Client: My target is L-rhamnose mutarotase from Georgenia faecalis, and my binder is an antibody Fv aimed at a mostly helical patch on it.

Target: MAGELTAFMYVLEDGAGEEYDARHAQVWPEIVELMRGAGVEWYRLWRRDALVVGLMSSREPFRTTHDFLATHPVQVAWSGTMAHLFRETTDADGAPLVLREVFDLAHP

Starting Fv: VH: QVQLVQSGAEVKKPGSSVKVSCKAFGGTFSNMLISWVRQAPGQGLEWMGRILPGKGITNYAQKFQGRVTLIADKSTNTAYMELSSLRSEDTAVYYCAGWGVGKNLEPVHIWGQGTMVTVSS VL: DIQMTQSPSSLSASVGDRVTITCRASQGIKKFVAWYQQKPEKAPKSLIYATSTLHSGVPSRFSGSGSGTDFTLTISSLQPEDFATYYCQQFNTYYDTFGGGTKVEIK

In silico complex, binder last:
Amino acid sequence: MAGELTAFMYVLEDGAGEEYDARHAQVWPEIVELMRGAGVEWYRLWRRDALVVGLMSSREPFRTTHDFLATHPVQVAWSGTMAHLFRETTDADGAPLVLREVFDLAHP
Amino acid sequence: QVQLVQSGAEVKKPGSSVKVSCKAFGGTFSNMLISWVRQAPGQGLEWMGRILPGKGITNYAQKFQGRVTLIADKSTNTAYMELSSLRSEDTAVYYCAGWGVGKNLEPVHIWGQGTMVTVSS
Amino acid sequence: DIQMTQSPSSLSASVGDRVTITCRASQGIKKFVAWYQQKPEKAPKSLIYATSTLHSGVPSRFSGSGSGTDFTLTISSLQPEDFATYYCQQFNTYYDTFGGGTKVEIK
């Protein structure tokens, strides 16, 4: 069963890509458990240089799921270990950088 | 070393509001999760809500929804808890607690010293 | 809303005793339980998070275990400075919930 699909992005500091990749090869098991328990059904991150693009599918709306995860103590600690790698993760309102869908072949 | 320092004791009349401050030292305020917990005399701990200062995201306990407002001021590294429509039952020590990471990227959870708020006629 | 039922509400023990405090959640909370120590007139002190992980500086005589709904804080050999009230807390949802507390008193 596919949930709501949302695309988002981050911008890393110049030169942070290798460390970013290395840390995501060792994601804490608690984070995986937290995401699954929050109803995240599908989650992938891609990187090109400083640009990271992610796709997330979840049973609840993206914003609800994101806000729950973002405020969970385990997520806060995990994000804190990587905070130095990021240049831009949110818009001016503190919301994640969600990408606007501009075309869907299934609904042209 | 991360430290949270709260504002001083307050005496308030029923129906008024109180605003308690919680200033962070030695840590990255924007990356902390700041929780507010109160304790009435002789009673246990009661969670009121939390704020993520870097993103401005708040969650409030249902009991306090509509009466509590959590605010973060990143320019002064200070969180605020405002509780309105005070009643005598709101007499308690109010704590802030900060969850985040220390210098060695270890999780830390630090409590402020508490602020006594007394609501009486 | 998740209720945390902590037991016992109080206990008497001697220095050197092994002390066990339990906390039961009204529904599954995975491993997202924290434990706190509070002495009279003092702010709480964080001991354990995620069921069994000790915060830095917490003595190794403190340990935590459990999963799902049933969680335990154990003090392997009670010291004079351990006489205090202990609280569990779940942090699995948007809303945190504390147990009612367990007062550990000197016998």

Consultant: I number each chain sequentially, not by an antibody scheme. Residues marked heavy or light are the antibody's, and the rest are the target's. All structures and binding outcomes here are computational estimates, not measurements. Each variant is compared with the reference, the best design so far.

Client: What about heavy Leu33Ser/light Tyr94Leu? The leucine in CDR-H1 rests on Thr71, Pro73 and Val76, while the tyrosine in CDR-L3 touches Phe68 and hydrogen-bonds to the Thr64 backbone.

Consultant: Predicted affinity is lower. Heavy Ser33 finds no stable contact, light Leu94 reaches Phe68 and Thr71 without the hydrogen bond, and heavy Arg50 loses Thr71. Either change could be responsible.

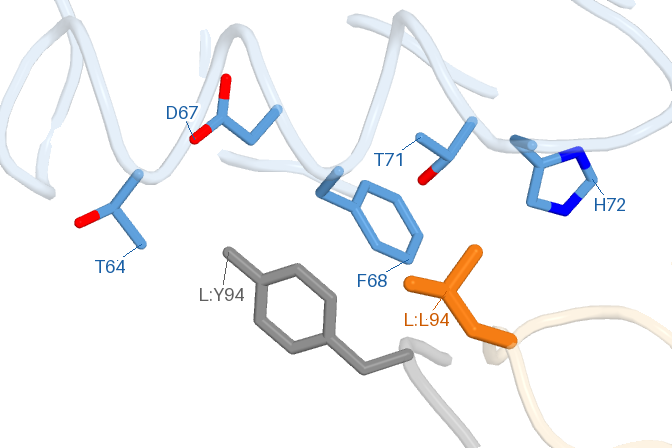
Light Tyr94Leu near Thr64, Phe68 and Thr71, with the old side chain gray, the new one orange and target residues blue. Throughout, dashed lines are the polar contacts of just the one model drawn; the description keeps to bonds found in a majority of the models.

Client: And heavy Gly100His/light Phe91Tyr? The glycine in CDR-H3 grazes Val76. The phenylalanine lies against His72 and Pro73, its backbone hydrogen-bonding to His72.

Consultant: The modelled interaction gets much weaker, with no reliable pose. Both changes add bulk and polarity, so crowding is possible but unconfirmed.

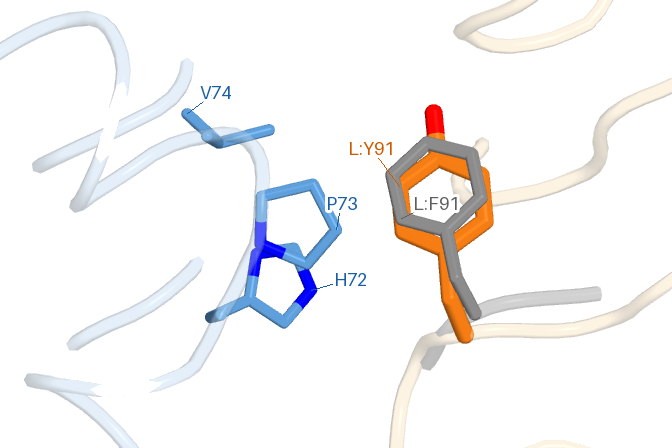
Light Phe91Tyr beside His72, Pro73 and Val74.

Client: Take heavy Asn31Asp/light Phe32Leu. The asparagine skims Val76 and Ala83, and the CDR-L1 ring covers Leu34, His72 and Val74.

Consultant: This is predicted to impair binding, and the placement is uncertain. Leucine may cover that patch less well, though the new charge could also matter.

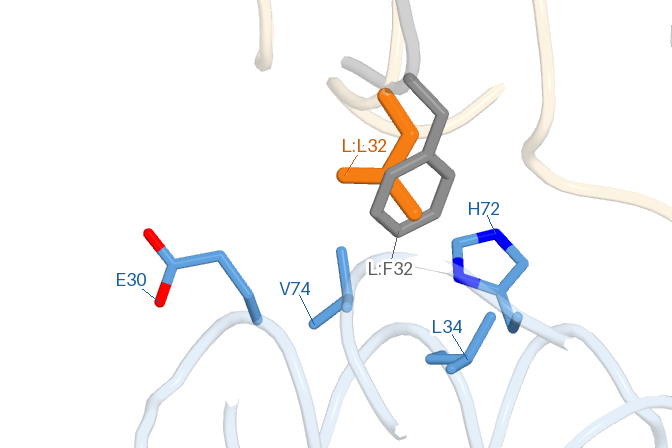
Light Phe32Leu near Leu34, His72 and Val74.

Client: How does heavy Arg50Ala/light Phe91Glu fare? The CDR-H2 arginine hydrogen-bonds to Thr71's backbone and side chain, and the phenylalanine sits on His72 and Pro73.

Consultant: Predicted affinity is far lower, and no dependable pose emerges. Removing hydrogen-bond donors and putting a charge against proline could both be costly.

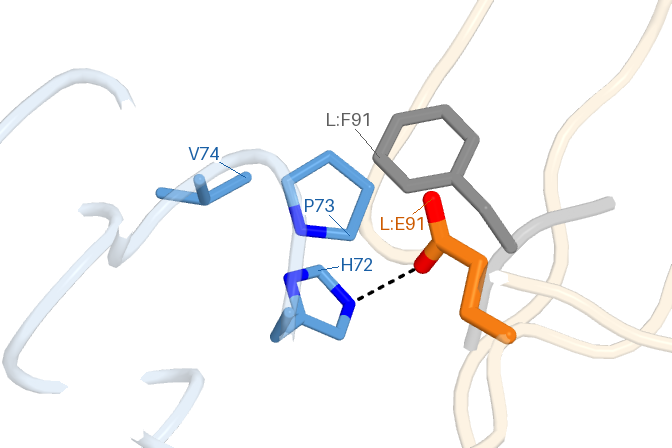
Light Phe91Glu with His72, Pro73 and Val74.

Client: Suppose that arginine on Thr71 changes alone, as heavy Arg50Leu?

Consultant: The modelled interaction is much weaker, without a trustworthy pose. Leucine, like alanine, lacks arginine's reach and donors, which suggests the bonding to Thr71 matters.

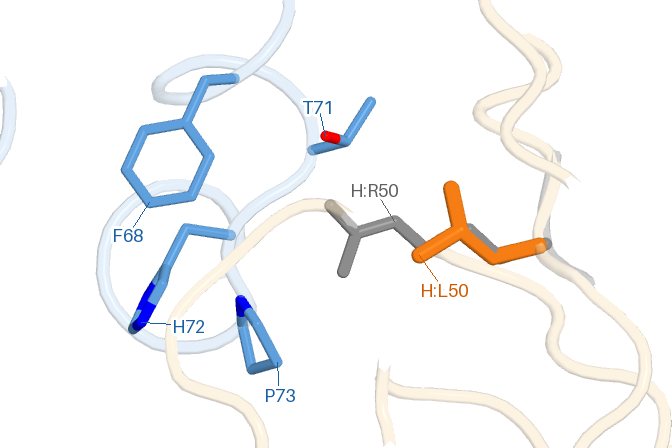
Heavy Arg50Leu laid onto the earlier design's pose, near Phe68, Thr71, His72 and Pro73.

Client: What of heavy Leu52Asn/Lys55Arg in CDR-H2? The leucine touches Ala70 and Thr71, the lysine Thr90.

Consultant: Predicted affinity is higher, so this becomes the reference. Heavy Asn52 hydrogen-bonds to the Ala70 backbone, and heavy Arg55 keeps Thr90. CDR-H3 gains His84 and Trp28, although heavy Arg50 and heavy Trp99 each give up a hydrogen bond. An amide may suit exposed backbone better than leucine does, but the changes share the credit.

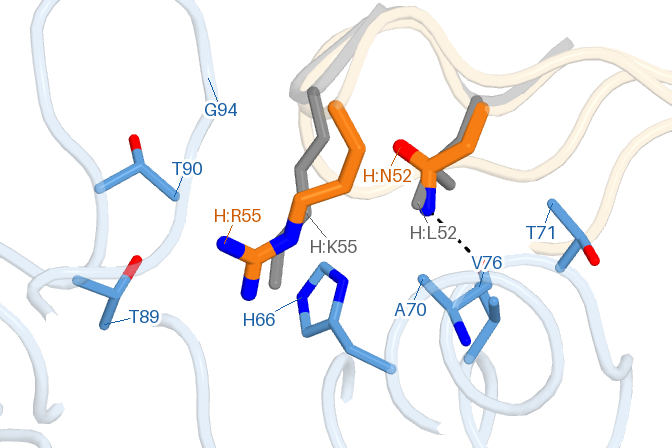
Heavy Leu52Asn/Lys55Arg near His66, Ala70, Thr71 and Thr90.

Client: Consider heavy Ile57Tyr/light Phe32Lys. The isoleucine in CDR-H2 meets Asp67 and Thr71, and the phenylalanine covers Leu34, His72 and Val74.

Consultant: The pair is predicted to impair binding severely, leaving the pose unresolved. Tyrosine may be too large, or lysine ill suited to a largely nonpolar patch.

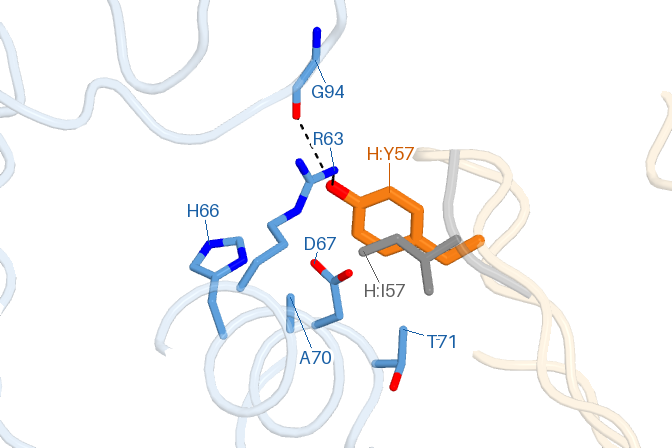
Heavy Ile57Tyr near Asp67, Ala70 and Thr71.

Client: And heavy Ile57Leu, at that same spot on Asp67 and Thr71?

Consultant: The modelled interaction gets stronger, and this is the new reference. Leucine touches the same residues, while heavy Arg50 no longer packs against Thr71. The contacts don't explain the gain, though the shifted branch may fit better.

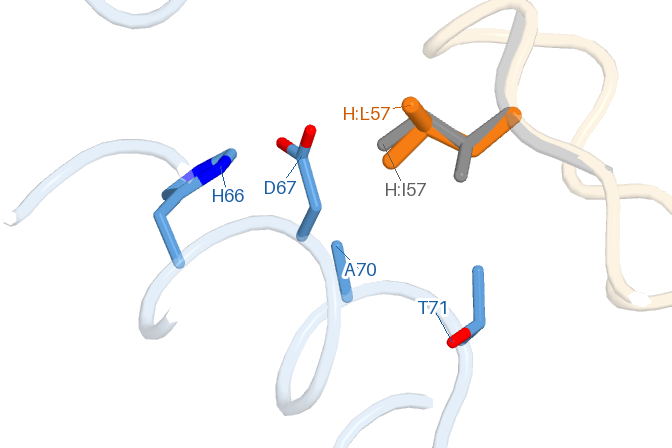
Heavy Ile57Leu beside Asp67 and Thr71.

Client: How about heavy Trp99Leu/light Lys31Ser? The tryptophan in CDR-H3 now rests on Pro73 and Ala77, and the lysine in CDR-L1 on Glu33.

Consultant: This is predicted to improve binding, and both changes carry forward. Heavy Leu99 touches Pro73, Val76 and Ala77. Light Ser31 hydrogen-bonds to Glu33 through backbone and side chain, and light Phe32 reaches Glu33 too. Smaller residues may settle closer to these helices, though their separate contributions are unclear.

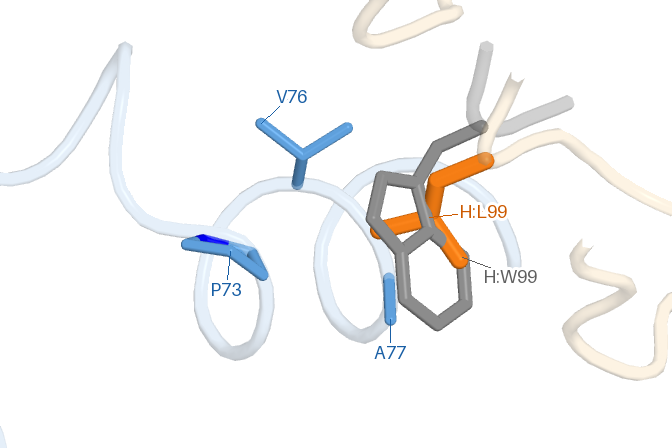
Heavy Trp99Leu against Pro73, Val76 and Ala77.

Client: What does heavy Asn31Arg do, where asparagine only brushes Val76 and Ala83?

Consultant: Predicted affinity is about the same, so the reference stays. Arginine leans on Ala83, a peripheral contact that seems to add little.

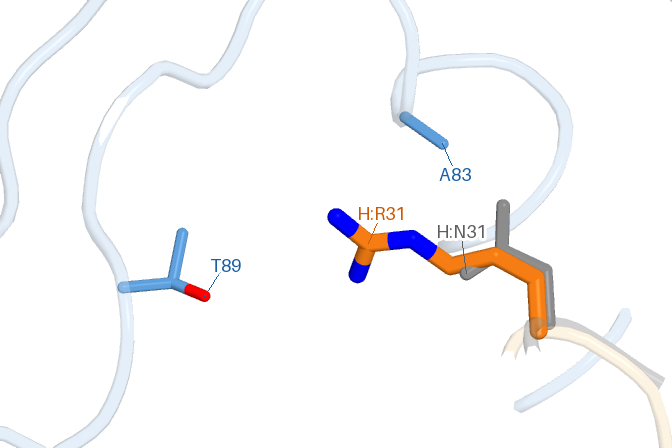
Heavy Asn31Arg near Ala83 and Thr89.

Client: And heavy Asn52Leu/Leu99Trp, restoring the starting residues? The asparagine bonds to the Ala70 backbone, and the leucine touches Pro73, Val76 and Ala77.

Consultant: The modelled interaction gets weaker. Hydrogen bonds to Thr64, Thr71 and Pro73 return, but the one to Ala70 goes, and CDR-H3 loses Trp28, Thr81 and His84. That wider coverage may be worth more than the recovered bonds.

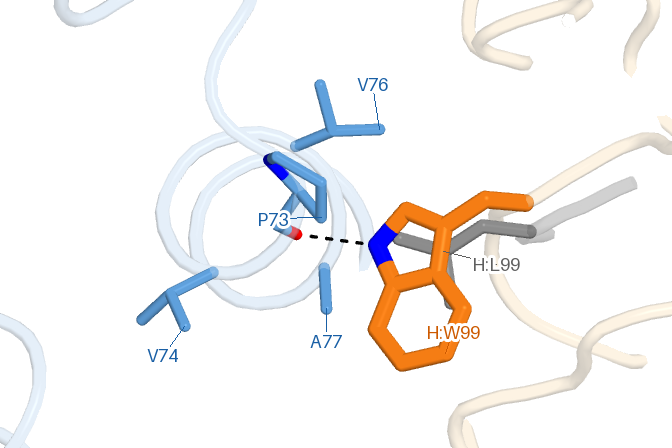
Heavy Leu99Trp beside Pro73, Val76 and Ala77.

Client: What about light Thr53Lys? This CDR-L2 threonine has no consistent target contact.

Consultant: Predicted binding is essentially unchanged. Lysine forms a salt bridge with Glu30, but an exposed ion pair may only repay the cost of shedding water.

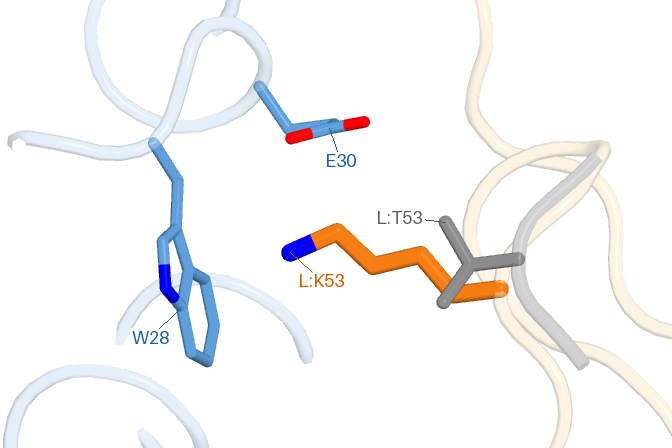
Light Thr53Lys near Trp28 and Glu30.

Client: Take light Ala50Gly/Phe91Met. The alanine grazes Glu30, and the phenylalanine now spans His72, Pro73 and Val74.

Consultant: Predicted affinity is much lower. Light Met91 keeps the backbone bond to His72 but packs only against Pro73, while light Gly50 still grazes Glu30. Losing the ring's broad face is a plausible cause, though glycine could also loosen its loop.

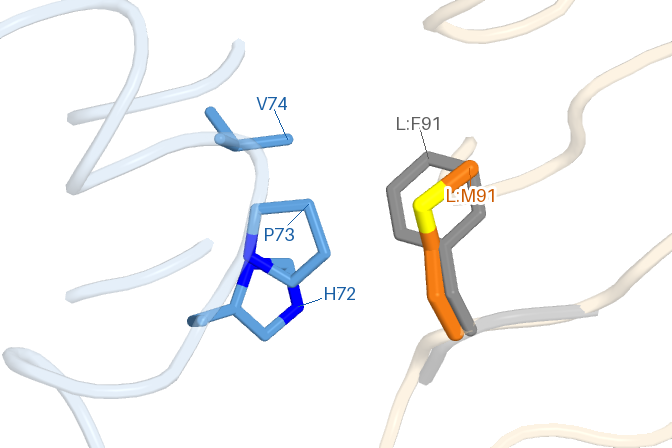
Light Phe91Met with His72, Pro73 and Val74.

Client: And heavy Met32Leu, where methionine has just a glancing contact with Val76?

Consultant: That is predicted to impair binding. Leucine makes the same faint contact, but heavy Leu99 loses Val76 and Ala77. Methionine may help hold CDR-H3 in place.

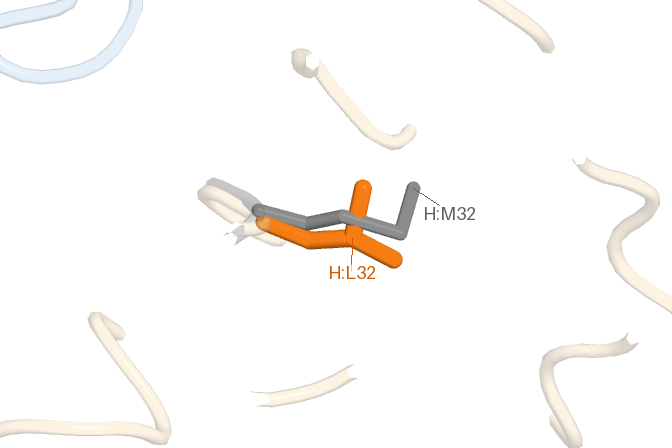
Heavy Met32Leu, with no target residue close enough to be drawn.

Client: What happens with heavy Asn31Arg/light Thr53Lys together? The asparagine skims Val76 and Ala83, and the threonine is free of steady contact.

Consultant: The modelled interaction holds about level, so neither is kept. The Ala83 contact and Glu30 salt bridge both appear, while heavy Pro107 loses Trp28.

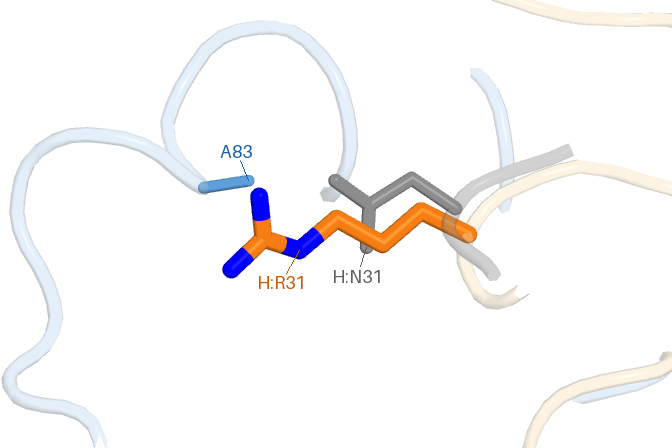
Heavy Asn31Arg beside Ala83.

Client: How about light Lys30Gly/Asn92Ser? The lysine lies on Glu33, and the asparagine's backbone hydrogen-bonds to His72.

Consultant: Predicted affinity hardly moves, and the reference stands. Glycine only brushes Glu33, and serine only brushes Phe68 and His72, so the lost contacts appear dispensable.

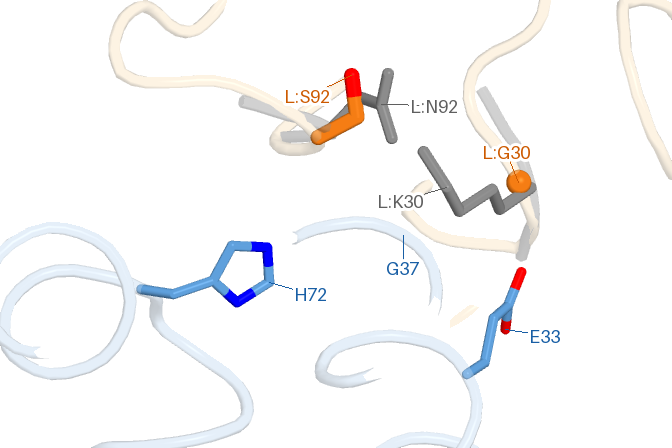
Light Lys30Gly/Asn92Ser near Glu33, Gly37 and His72.

Client: Consider heavy Leu33Phe, at the leucine resting on Thr71, Pro73 and Val76.

Consultant: The modelled interaction gets far weaker. The ring touches the same residues, and contacts appear elsewhere, including Gly80 and Thr81. However, heavy Asn59 loses its hydrogen bond to Thr71, heavy Leu57 leaves Asp67, and heavy Leu99 leaves Val76. The extra bulk probably displaces its neighbours.

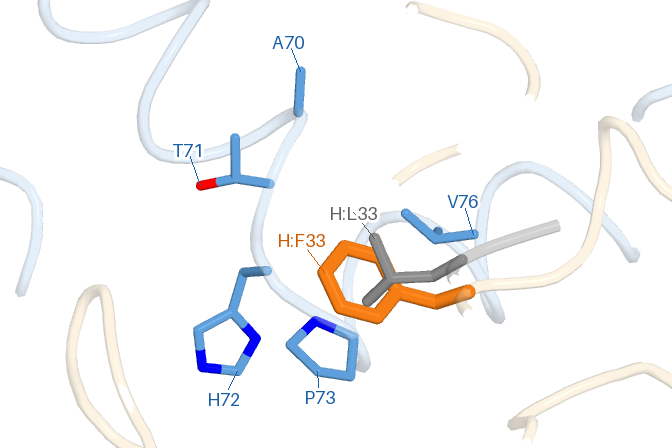
Heavy Leu33Phe against Thr71, Pro73 and Val76.

Client: And light Ser31Gly? The serine holds Glu33 by backbone and side chain.

Consultant: Predicted affinity is lower. Only the backbone bond survives, which suggests the hydroxyl's bond to the carboxylate contributes.

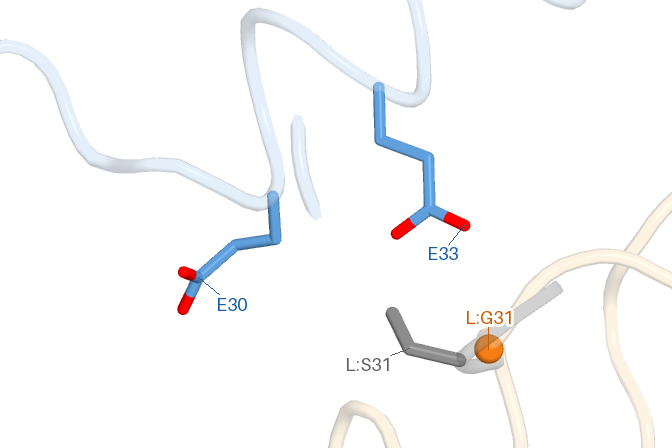
Light Ser31Gly near Glu30 and Glu33.

Client: Which design is best overall?

Consultant: The one carrying heavy Leu52Asn/Lys55Arg/Ile57Leu/Trp99Leu and light Lys31Ser. Its predicted affinity is far higher than the start's, and its interface is confidently modelled, with heavy Arg55 now hydrogen-bonding to His66.

Final Fv: VH: QVQLVQSGAEVKKPGSSVKVSCKAFGGTFSNMLISWVRQAPGQGLEWMGRINPGRGLTNYAQKFQGRVTLIADKSTNTAYMELSSLRSEDTAVYYCAGLGVGKNLEPVHIWGQGTMVTVSS VL: DIQMTQSPSSLSASVGDRVTITCRASQGIKSFVAWYQQKPEKAPKSLIYATSTLHSGVPSRFSGSGSGTDFTLTISSLQPEDFATYYCQQFNTYYDTFGGGTKVEIK

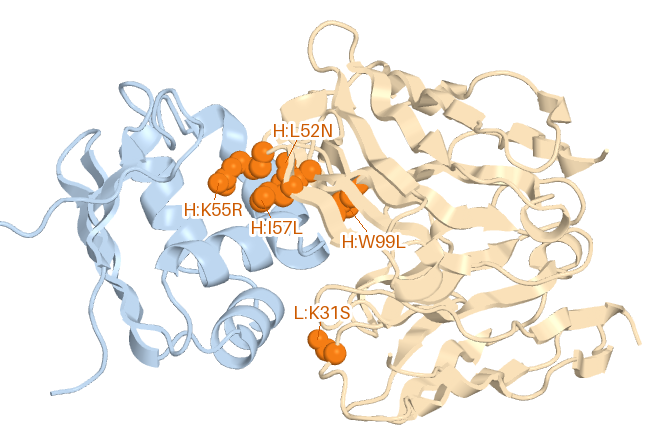
The whole final complex, with the target pale blue, the binder pale orange and side chains that differ from the start as orange spheres.

Client: So what does this target want from a binder?

Consultant: The predictions favor close packing on the stretch from Ala70 to Ala77, supported by well-placed hydrogen bonds. Its nonpolar surface suits medium aliphatic side chains: heavy Leu33 and heavy Leu99 over Pro73 and Val76, and heavy Leu57 beside Thr71. Light Phe32 and light Phe91 supply aromatic faces around His72 and Val74, though they are only ever replaced alongside other changes. The polar partners are heavy Arg50 and heavy Asn59 for Thr71, heavy Asn52 for the Ala70 backbone, and light Ser31 for Glu33.

The predictions also favor keeping heavy Met32, apparently for support, and CDR-H3's reach to Trp28, Thr81 and His84. Extra positive charge at the rim brings no predicted gain. They argue against a bulky ring at heavy position 33, losing the arginine at heavy position 50, or stripping the hydroxyl from light position 31.